A helical binder against a crystallin-like surface

The patch of target that this binder covers is made mostly of loops, and it is strongly basic: three arginines stand out from it, with asparagines, a leucine and an aspartate between them. The target is a beta/gamma crystallin family protein from an unclassified Symploca, and the stretch used here may be only one domain of it. Everything below, structures and outcomes alike, is computed by a structure prediction model; no experiment has checked it.

Target sequence: MSSIDSKLQELHTIPGVEDLSQENAATCSGGAITLYGLRNHRGANISFQGGAISNLNNLNFGDRASSIEITGNKPWRLWARPNFGGLSKIFLPGKYNLGIILNNNVESIARID
Starting binder, 63 residues: MTMKELYRFLAKNPSVKQLSRLLNGLIMKIDFYENVGDKKNVKEYERMEEIAAAVRDKKKRAQ

The predicted pose of the binder on its target:
């Protein structure tokens, strides 16, 4: 039905994401991930322009993601435990509602370069 | 589940784990009603999801 809540949302750029000088340009062309706390890309969200986040709990977003959006042309991998542990899934660019393994259970993420 | 039942559950001060299980159940209902085209129930369960998630998130921050 409606795939877009049409309000522009501010992207959260969180200090804890490692930032390499070339990453800014590559992130714009390579894609970003936004994690949403509710189904269908609603609610509180946090975005990353690339890199890896070893523990989303340090950013108060551990086990909160229920949907995601990946832009650009690089996939992202999401894990059920911190430090890239436990069950995981790789997502290509697109919009997704997370399945039973990862829904409300994502604790680390990384872009696959 | 009704909204009244949700508030009774929340009044019992459920754990983060219990809230995550509740949220997974609510999300399954959202998916179900979307698939059958029941927009009224989609909206109702989305509101319940919002409320339960807010409680879970607040409880996680306090830990």
């Amino acid at each position: 039905m409606s795939s877009i809540d049409s309000k522009l949302q501010e992207l959260h750029t969180i200090p804890g994401v490692e930032d390499l000088s070339q990453e800014n340009a590559a992130t714009c062309s390579g894609g970003a991930i936004t994690l949403y706390g509710l189904r269908n890309h609603r609610g509180a969200n946090i975005s990353f322009q690339g890199g890896a986040i070893s523990n989303l709990n340090n950013l108060n977003f551990g086990d909160r993601a229920s949907s995601i959006e990946i832009t650009g042309n690089k996939p992202w991998r999401l894990w059920a435990r911190p430090n890239f542990g436990g069950l995981s899934k790789i997502f290509l660019p697109g919009k997704y509602n997370l399945g039973i393994i990862l829904n409300n259970n994502v604790e680390s993420i990384a872009r696959i370069d | 589940m009704t909204m009244k039942e949700l508030y009774r559950f929340l009044a019992k001060n459920p754990s983060v784990k219990q809230l995550s299980r509740l949220l997974n159940g609510l999300i399954m209902k959202i998916d179900f009603y979307e698939n059958v085209g029941d927009k009224k129930n989609v909206k109702e369960y989305e509101r319940m999801e919002e409320i339960a998630a807010a409680v879970r998130d607040k409880k996680k921050r306090a830990q």

The binder uses two helices. On helix 2, Asn24 hydrogen-bonds to the target's Asn103 and Asn104, Ile27 rests against Arg39, Asp31 forms a salt bridge with Arg39, and Glu34 hydrogen-bonds to Asn40. On helix 3, Glu46 and Glu49 pair with Arg42, Glu50 lies on Leu38, Arg56 reaches Asp63 and Asn104, and Asp57 pairs with Arg64. Each variant below is compared with the parent, the best design so far, which at first is the starting binder.

E49D: keep or toss, binding-wise? Glu49 on helix 3 touches the target's Leu38 and Arg39, hydrogen-bonds to the backbone of Arg39 and forms a salt bridge with Arg42. Toss; predicted binding is far worse, and the parent stays. The model finds no placement it trusts for Asp49. Aspartate keeps the negative charge but is shorter, so it may not reach all of these partners.

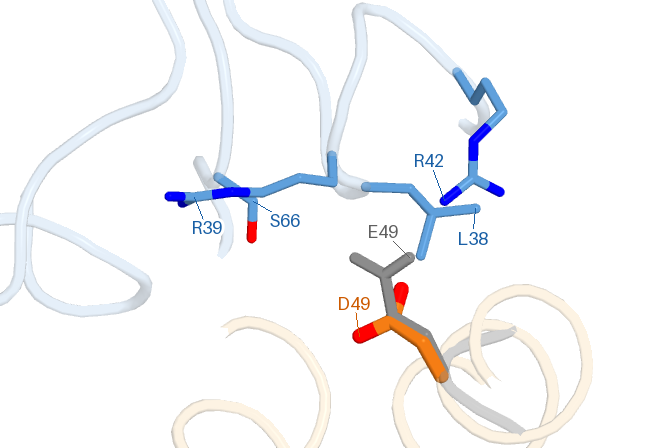
E49D laid onto the earlier design's pose, old side chain gray and new one orange, with the target's Leu38, Arg39, Arg42 and Ser66 in blue. Only one of the repeated predictions is pictured each time, with dashes for its possible hydrogen bonds; some don't hold up in repeat predictions, and the text doesn't count them.

Predict the consequence of I30L for target engagement. Ile30 sits on helix 2 at the edge of the interface, only grazing the target's Asn40 and Arg42. Probably no real change in engagement, so the parent is kept. In the model Leu30 leans on Arg39 instead, and the binder's Glu34 gains a salt bridge with that arginine. The contacts look a little richer, yet the prediction does not reward them, and they don't show why.

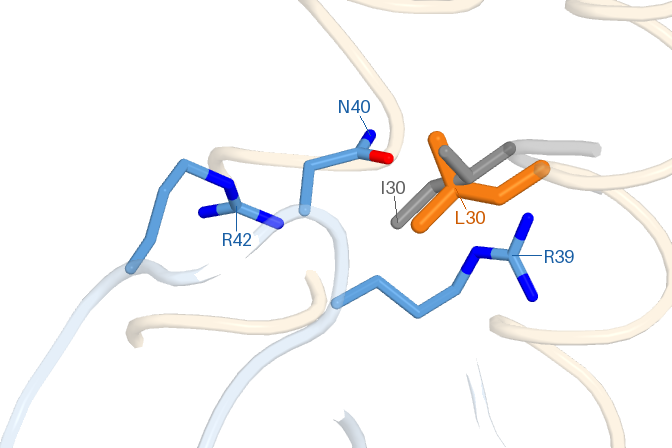
I30L, with the target's Arg39, Asn40 and Arg42.

True or false: relative to the parent, E50D would favor binding to the target. Glu50, on helix 3, lies against the target's Leu38. False; it is predicted to disfavor binding, and by a large margin, so the parent stands. No dependable pose emerges for Asp50. The charge is unchanged, so the likelier problem is length: the shorter side chain may cover Leu38 less well.

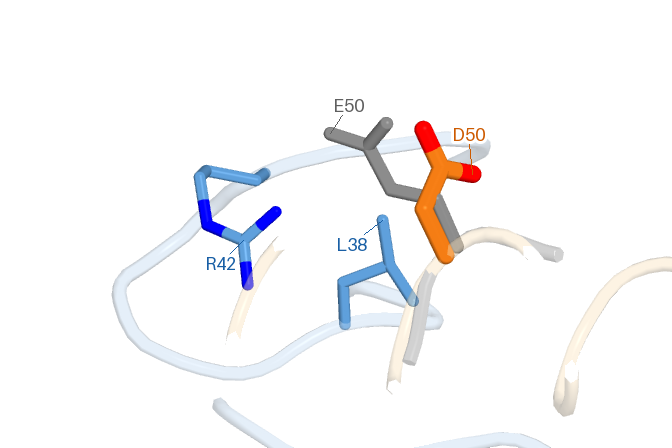
E50D, with the target's Leu38 and Arg42.

Characterise the binding outcome of E49K. This mutation returns to Glu49, with its contacts to Leu38 and Arg39 and its salt bridge to Arg42, and replaces the acid with a base. Severely impaired binding, by prediction; the parent is unchanged. The model cannot place Lys49 with confidence. A positive charge facing Arg39 and Arg42 would probably be repelled where glutamate was attracted.

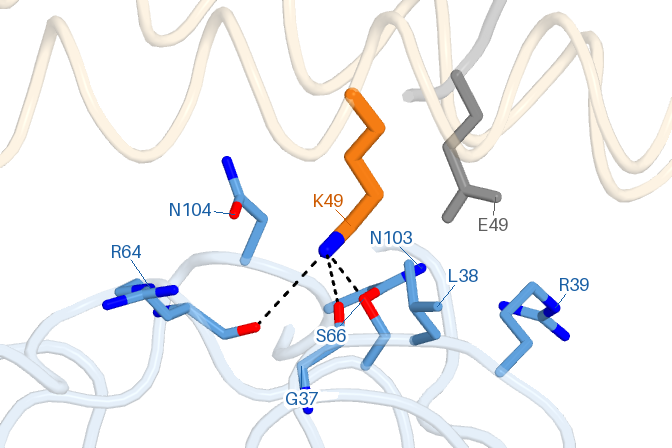
E49K, with target residues including Leu38, Arg39, Arg64 and Asn103.

Is it true that R56I would leave binding to the target unaffected? Arg56, on helix 3, hydrogen-bonds to the backbone of the target's Asp63 and to Asn104, and also lies against Arg64, a neighbor of like charge. No, predicted binding drops sharply, and the parent stays. The pose of Ile56 is not reliable. Isoleucine's side chain cannot hydrogen-bond, so it would be expected to give up both of those links.

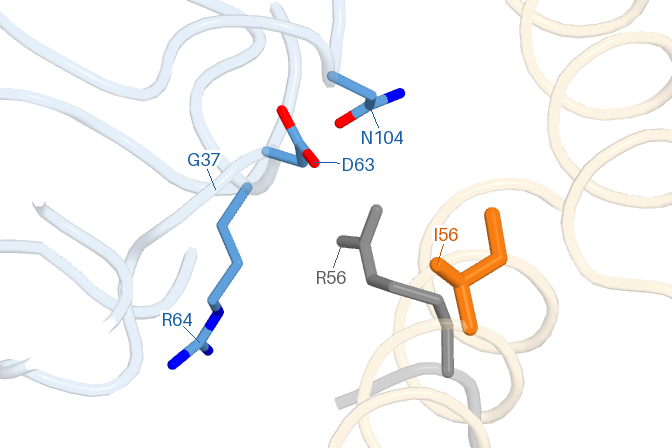
R56I, with the target's Gly37, Asp63, Arg64 and Asn104.

Is binding to the target enhanced by the D57K variant? Asp57, on helix 3, packs against the target's Arg64 and forms a salt bridge with it. No, it is greatly diminished in the prediction, and the parent is retained. Lys57 has no trustworthy placement. The mutation probably turns an attraction into a repulsion, since both side chains would now be positive.

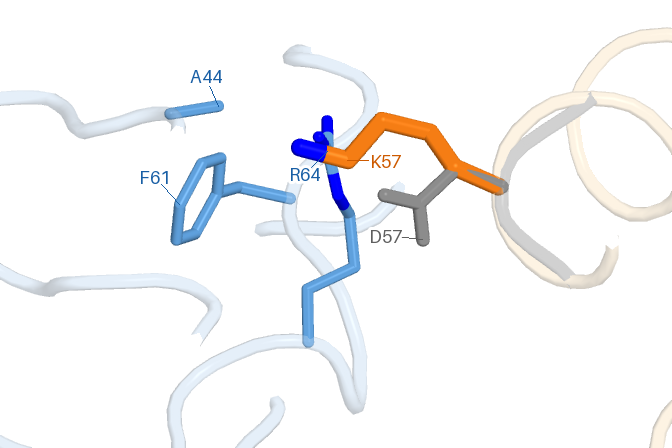
D57K laid onto the earlier design's pose, with the target's Ala44, Phe61 and Arg64.

I27M + D31E: keep or toss, binding-wise? Both residues are on helix 2 and both meet the target's Arg39, Ile27 by packing and Asp31 through a salt bridge. Keep; predicted binding improves, and this variant becomes the new parent. Met27 now packs on Ile100 and Asn103, while Glu31 packs on Arg39 without the salt bridge. Glu34 takes up a salt bridge with Arg39, Leu23 meets Asn104 and Asn24 meets Ile100. Methionine's longer, flexible nonpolar chain plausibly suits Ile100, but the two mutations came together and their shares can't be separated.

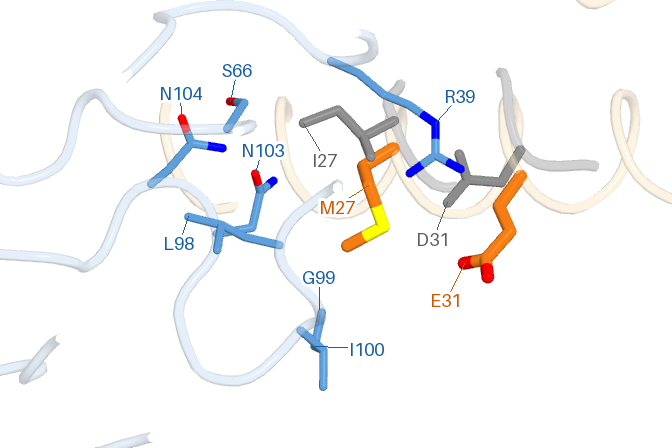
I27M + D31E, with target residues including Arg39, Leu98, Ile100 and Asn103.

Predict the consequence of R56K for target engagement. In the new parent Arg56 still hydrogen-bonds to the backbone of Asp63 and to Asn104, and still sits beside Arg64. Probably stronger engagement; the variant becomes the parent. Lys56 hydrogen-bonds to the backbone of both Asp63 and Asn104. Nearby, the binder's Lys60 gains a salt bridge with Asp63, Arg61 comes close to the like-charged Arg64, and Asn24 loses its hydrogen bond to Asn104. Lysine can still donate hydrogen bonds, as isoleucine could not, and it no longer crowds Arg64, which may be why it does well.

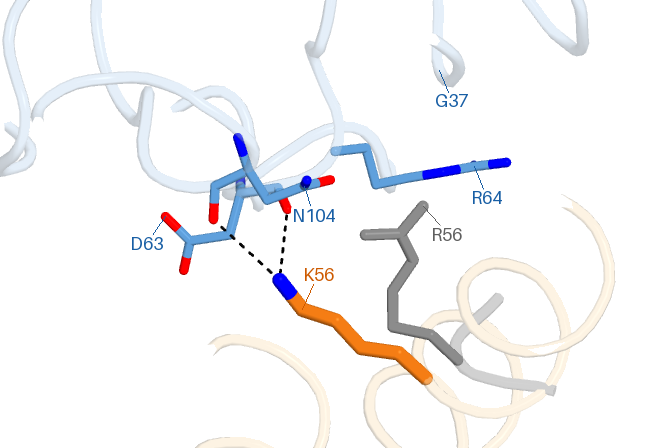
R56K, with the target's Gly37, Asp63, Arg64 and Asn104.

True or false: relative to the parent, I30L would favor binding to the target. The swap is a familiar one, but the surroundings have changed: Ile30 now packs on the target's Arg39. True, according to the prediction; binding improves and Leu30 is carried forward. Leu30 keeps the packing on Arg39, and Glu34 and Glu49 now pack on that arginine too. Leucine is the same size as isoleucine but differently branched, so a subtle difference in fit is a reasonable guess. The same mutation made no clear difference in the starting binder, so its value seems to depend on its neighbors.

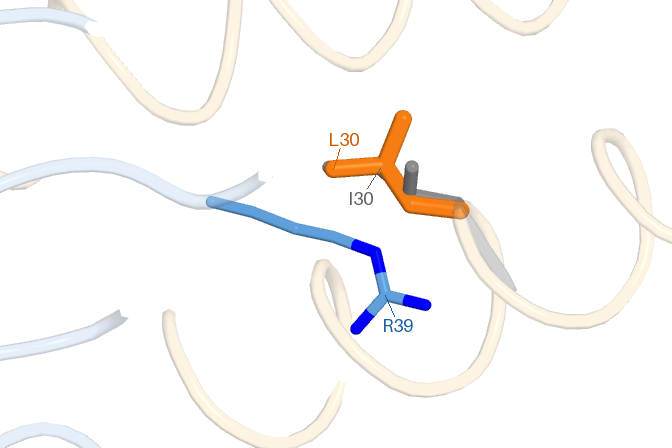
I30L, with the target's Arg39.

Characterise the binding outcome of E49K. Again the background is new, but Glu49 has its original roles: packing on Leu38 and Arg39, a hydrogen bond to the backbone of Arg39, and a salt bridge with Arg42. Severely impaired binding, as modelled, and the parent stays. Once more Lys49 gets no firm placement. The likely reason is also the same: a base among the target's arginines.

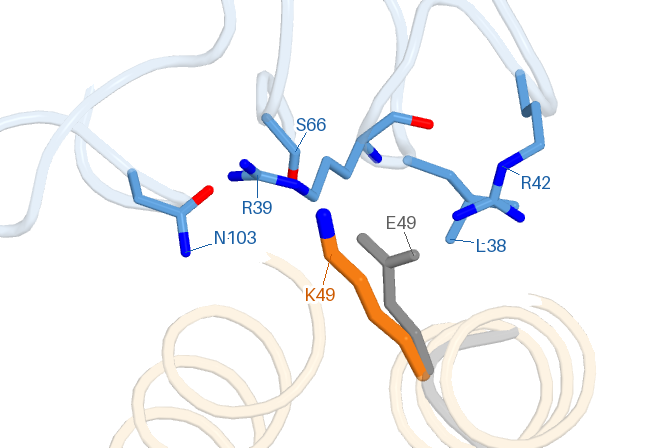
E49K laid onto the earlier design's pose, with target residues including Leu38, Arg39, Arg42 and Asn103.

Is it true that E31Y + D57K would leave binding to the target unaffected? Glu31 on helix 2 now makes only slight contact with Arg39, while Asp57 on helix 3 holds its salt bridge with Arg64. No, predicted binding falls a long way, and the parent is kept. Neither new residue is placed convincingly. D57K did similar harm alone in the starting binder, so charge reversal beside Arg64 may be enough to explain this; what Tyr31 contributes stays unknown.

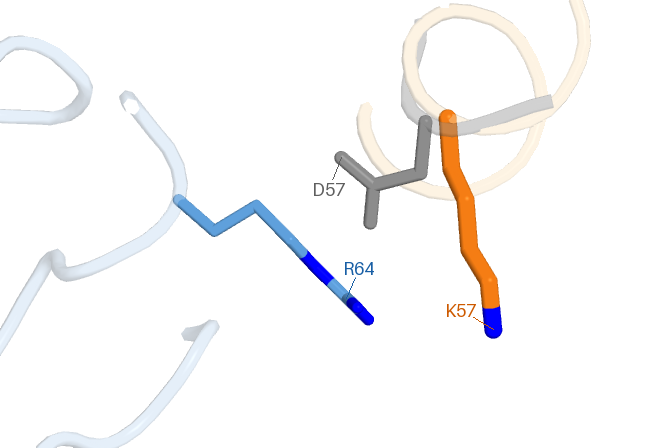
D57K laid onto the earlier design's pose, with the target's Arg64.

Is binding to the target enhanced by the M27W + E50Y variant? Met27 packs on the target's Ile100 and Asn103, and Glu50 on Leu38. No, it is much diminished in the prediction, and the parent remains. This time the pose is clear. Trp27 packs on Arg39, Leu98, Gly99 and Asn103 and hydrogen-bonds to the backbone of Leu98; Tyr50 still covers Leu38; Glu34 no longer packs on Arg39. The contacts do not account for so large a loss, and nothing here says which mutation is to blame.

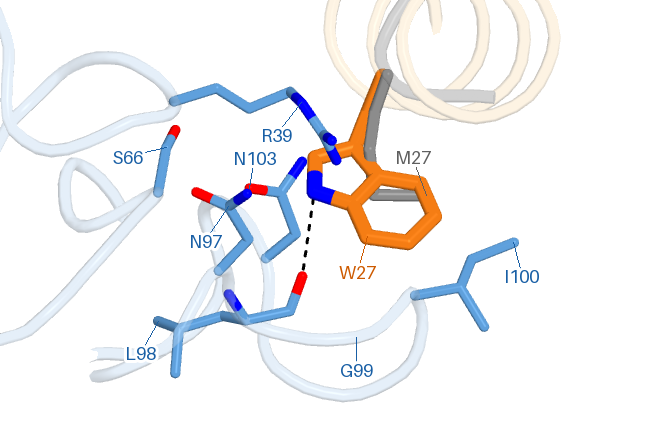
M27W, with target residues including Arg39, Leu98, Ile100 and Asn103.

E50D + D57Y: keep or toss, binding-wise? Glu50 packs on Leu38, and Asp57 pairs with Arg64. Toss; predicted binding is far worse and the parent stands. The model commits to no position for either residue. E50D was as harmful by itself in the starting binder, and tyrosine would remove the negative charge facing Arg64, so either could contribute.

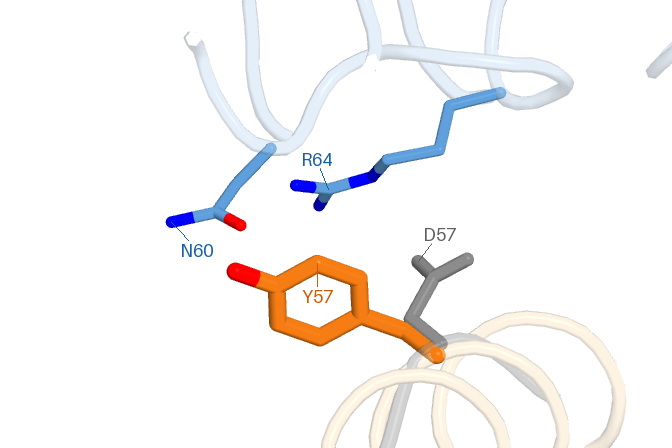
D57Y laid onto the earlier design's pose, with the target's Asn60 and Arg64.

Predict the consequence of L23F for target engagement. Leu23, on helix 2, just brushes the target's Asn103 and Asn104. Probably much weaker engagement, and the parent is unchanged. Phe23 is not placed with any certainty. A larger aromatic ring may not fit here, though such slight contacts explain little.

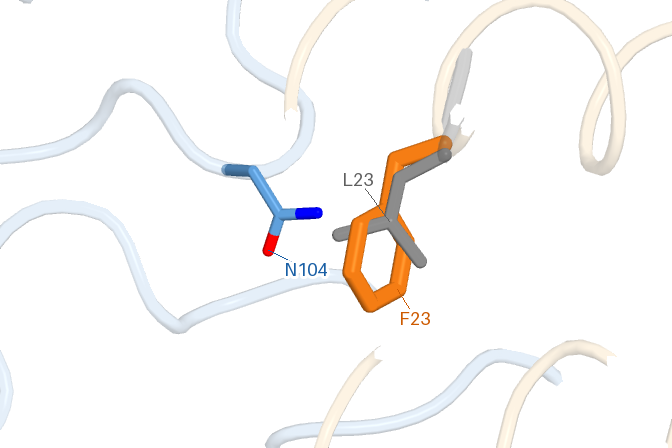
L23F, with the target's Asn104.

True or false: relative to the parent, E49W would favor binding to the target. Glu49 still packs on Leu38 and Arg39, hydrogen-bonds to the backbone of Arg39 and pairs with Arg42. False; it is predicted to disfavor binding strongly, so the parent stays. Trp49 has no believable pose. Tryptophan is large but uncharged, so it could not replace the salt bridge with Arg42.

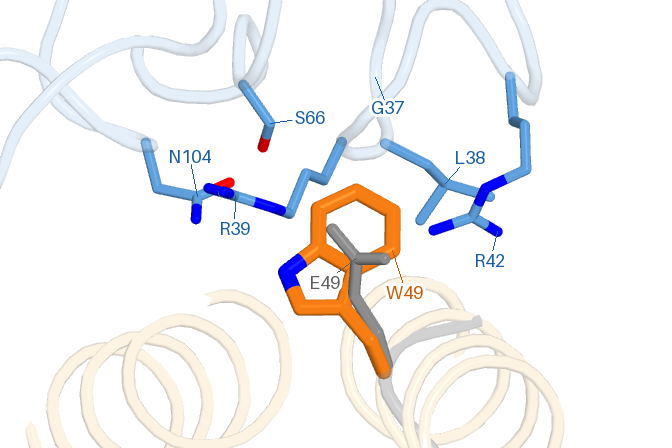
E49W laid onto the earlier design's pose, with target residues including Leu38, Arg39, Arg42 and Asn104.

Characterise the binding outcome of L30W + A53D. Leu30 packs on Arg39 from helix 2; Ala53, on helix 3, lightly touches Leu38. Severely impaired binding, by prediction, with the parent retained. Neither replacement settles into a reliable position. Asp53 would put a charge near nonpolar Leu38, and Trp30 is much bulkier than leucine; which matters more can't be told.

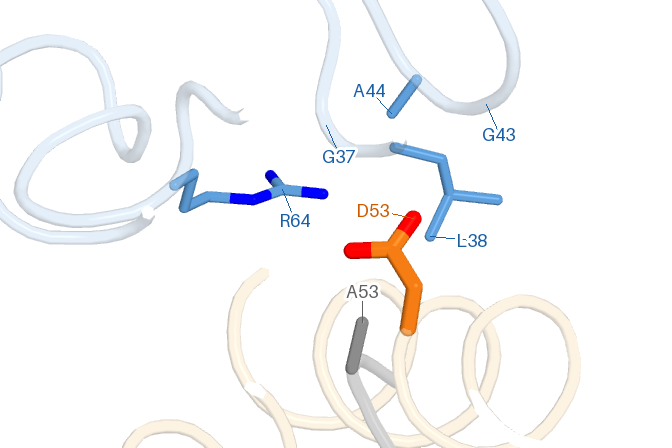
A53D, with target residues including Leu38, Ala44 and Arg64.

Is it true that E46K + A53V would leave binding to the target unaffected? Glu46 on helix 3 hydrogen-bonds to Asn40 and forms a salt bridge with Arg42, while Ala53 grazes Leu38. No, predicted binding drops steeply, and the parent stands. The model is unsure where both new side chains go. Lys46 would probably repel Arg42, but the part played by Val53 is not isolated.

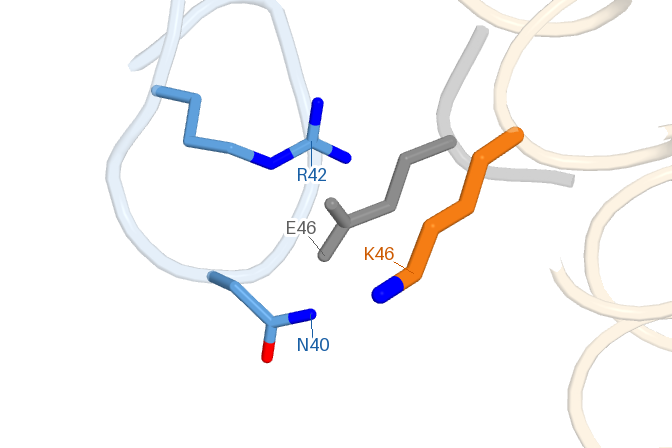
E46K, with the target's Asn40 and Arg42.

The best design is therefore the starting binder with I27M, D31E, R56K and I30L, and it is predicted to bind far better than the start.

Final binder: MTMKELYRFLAKNPSVKQLSRLLNGLMMKLEFYENVGDKKNVKEYERMEEIAAAVKDKKKRAQ

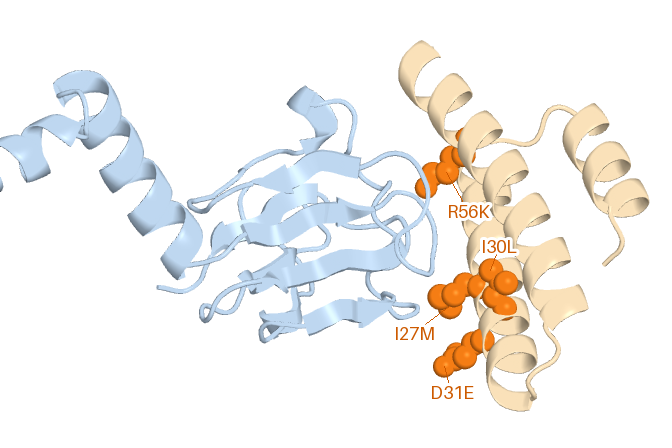
The whole final complex, target pale blue and binder pale orange, with the side chains that differ from the start as orange spheres.

What the predictions favor on this target is, first, acid against its arginines. Glu49 is the most thoroughly tested position: aspartate, lysine and tryptophan all fail there, which suggests that both charge and length matter. Asp57 faces Arg64 and should stay negative; lysine fails there alone, and tyrosine fails in company. Glu46, opposite Arg42, and Glu34, against Arg39 and Asn40, look like the same kind of contact, though Glu46 was changed only alongside another residue and Glu34 never was. Glu50 over Leu38 should keep its length, since aspartate fails there.

Around Asp63 and Asn104 the need is reversed. Position 56 wants a long side chain that can donate hydrogen bonds, with lysine preferred to arginine and isoleucine unsuitable, and Lys60 adds a salt bridge with Asp63. On helix 2, flexible or modest nonpolar residues suit the surface: Met27 near Ile100 and Leu30 on Arg39, though methionine's benefit came paired with D31E and leucine's appeared only in the later background.

What to avoid is a base facing the arginines, a shortened acid at 49 or 50, and, more tentatively, large aromatics on helix 2. Phenylalanine at 23 fails alone, while tryptophan at 27 or 30 was tried only in pairs. Ala53 is best left alone for now, as both changes there came with a partner. A fuller set of contacts is no guarantee either: the variant with Trp27 and Tyr50 touched plenty and was still predicted to bind far worse.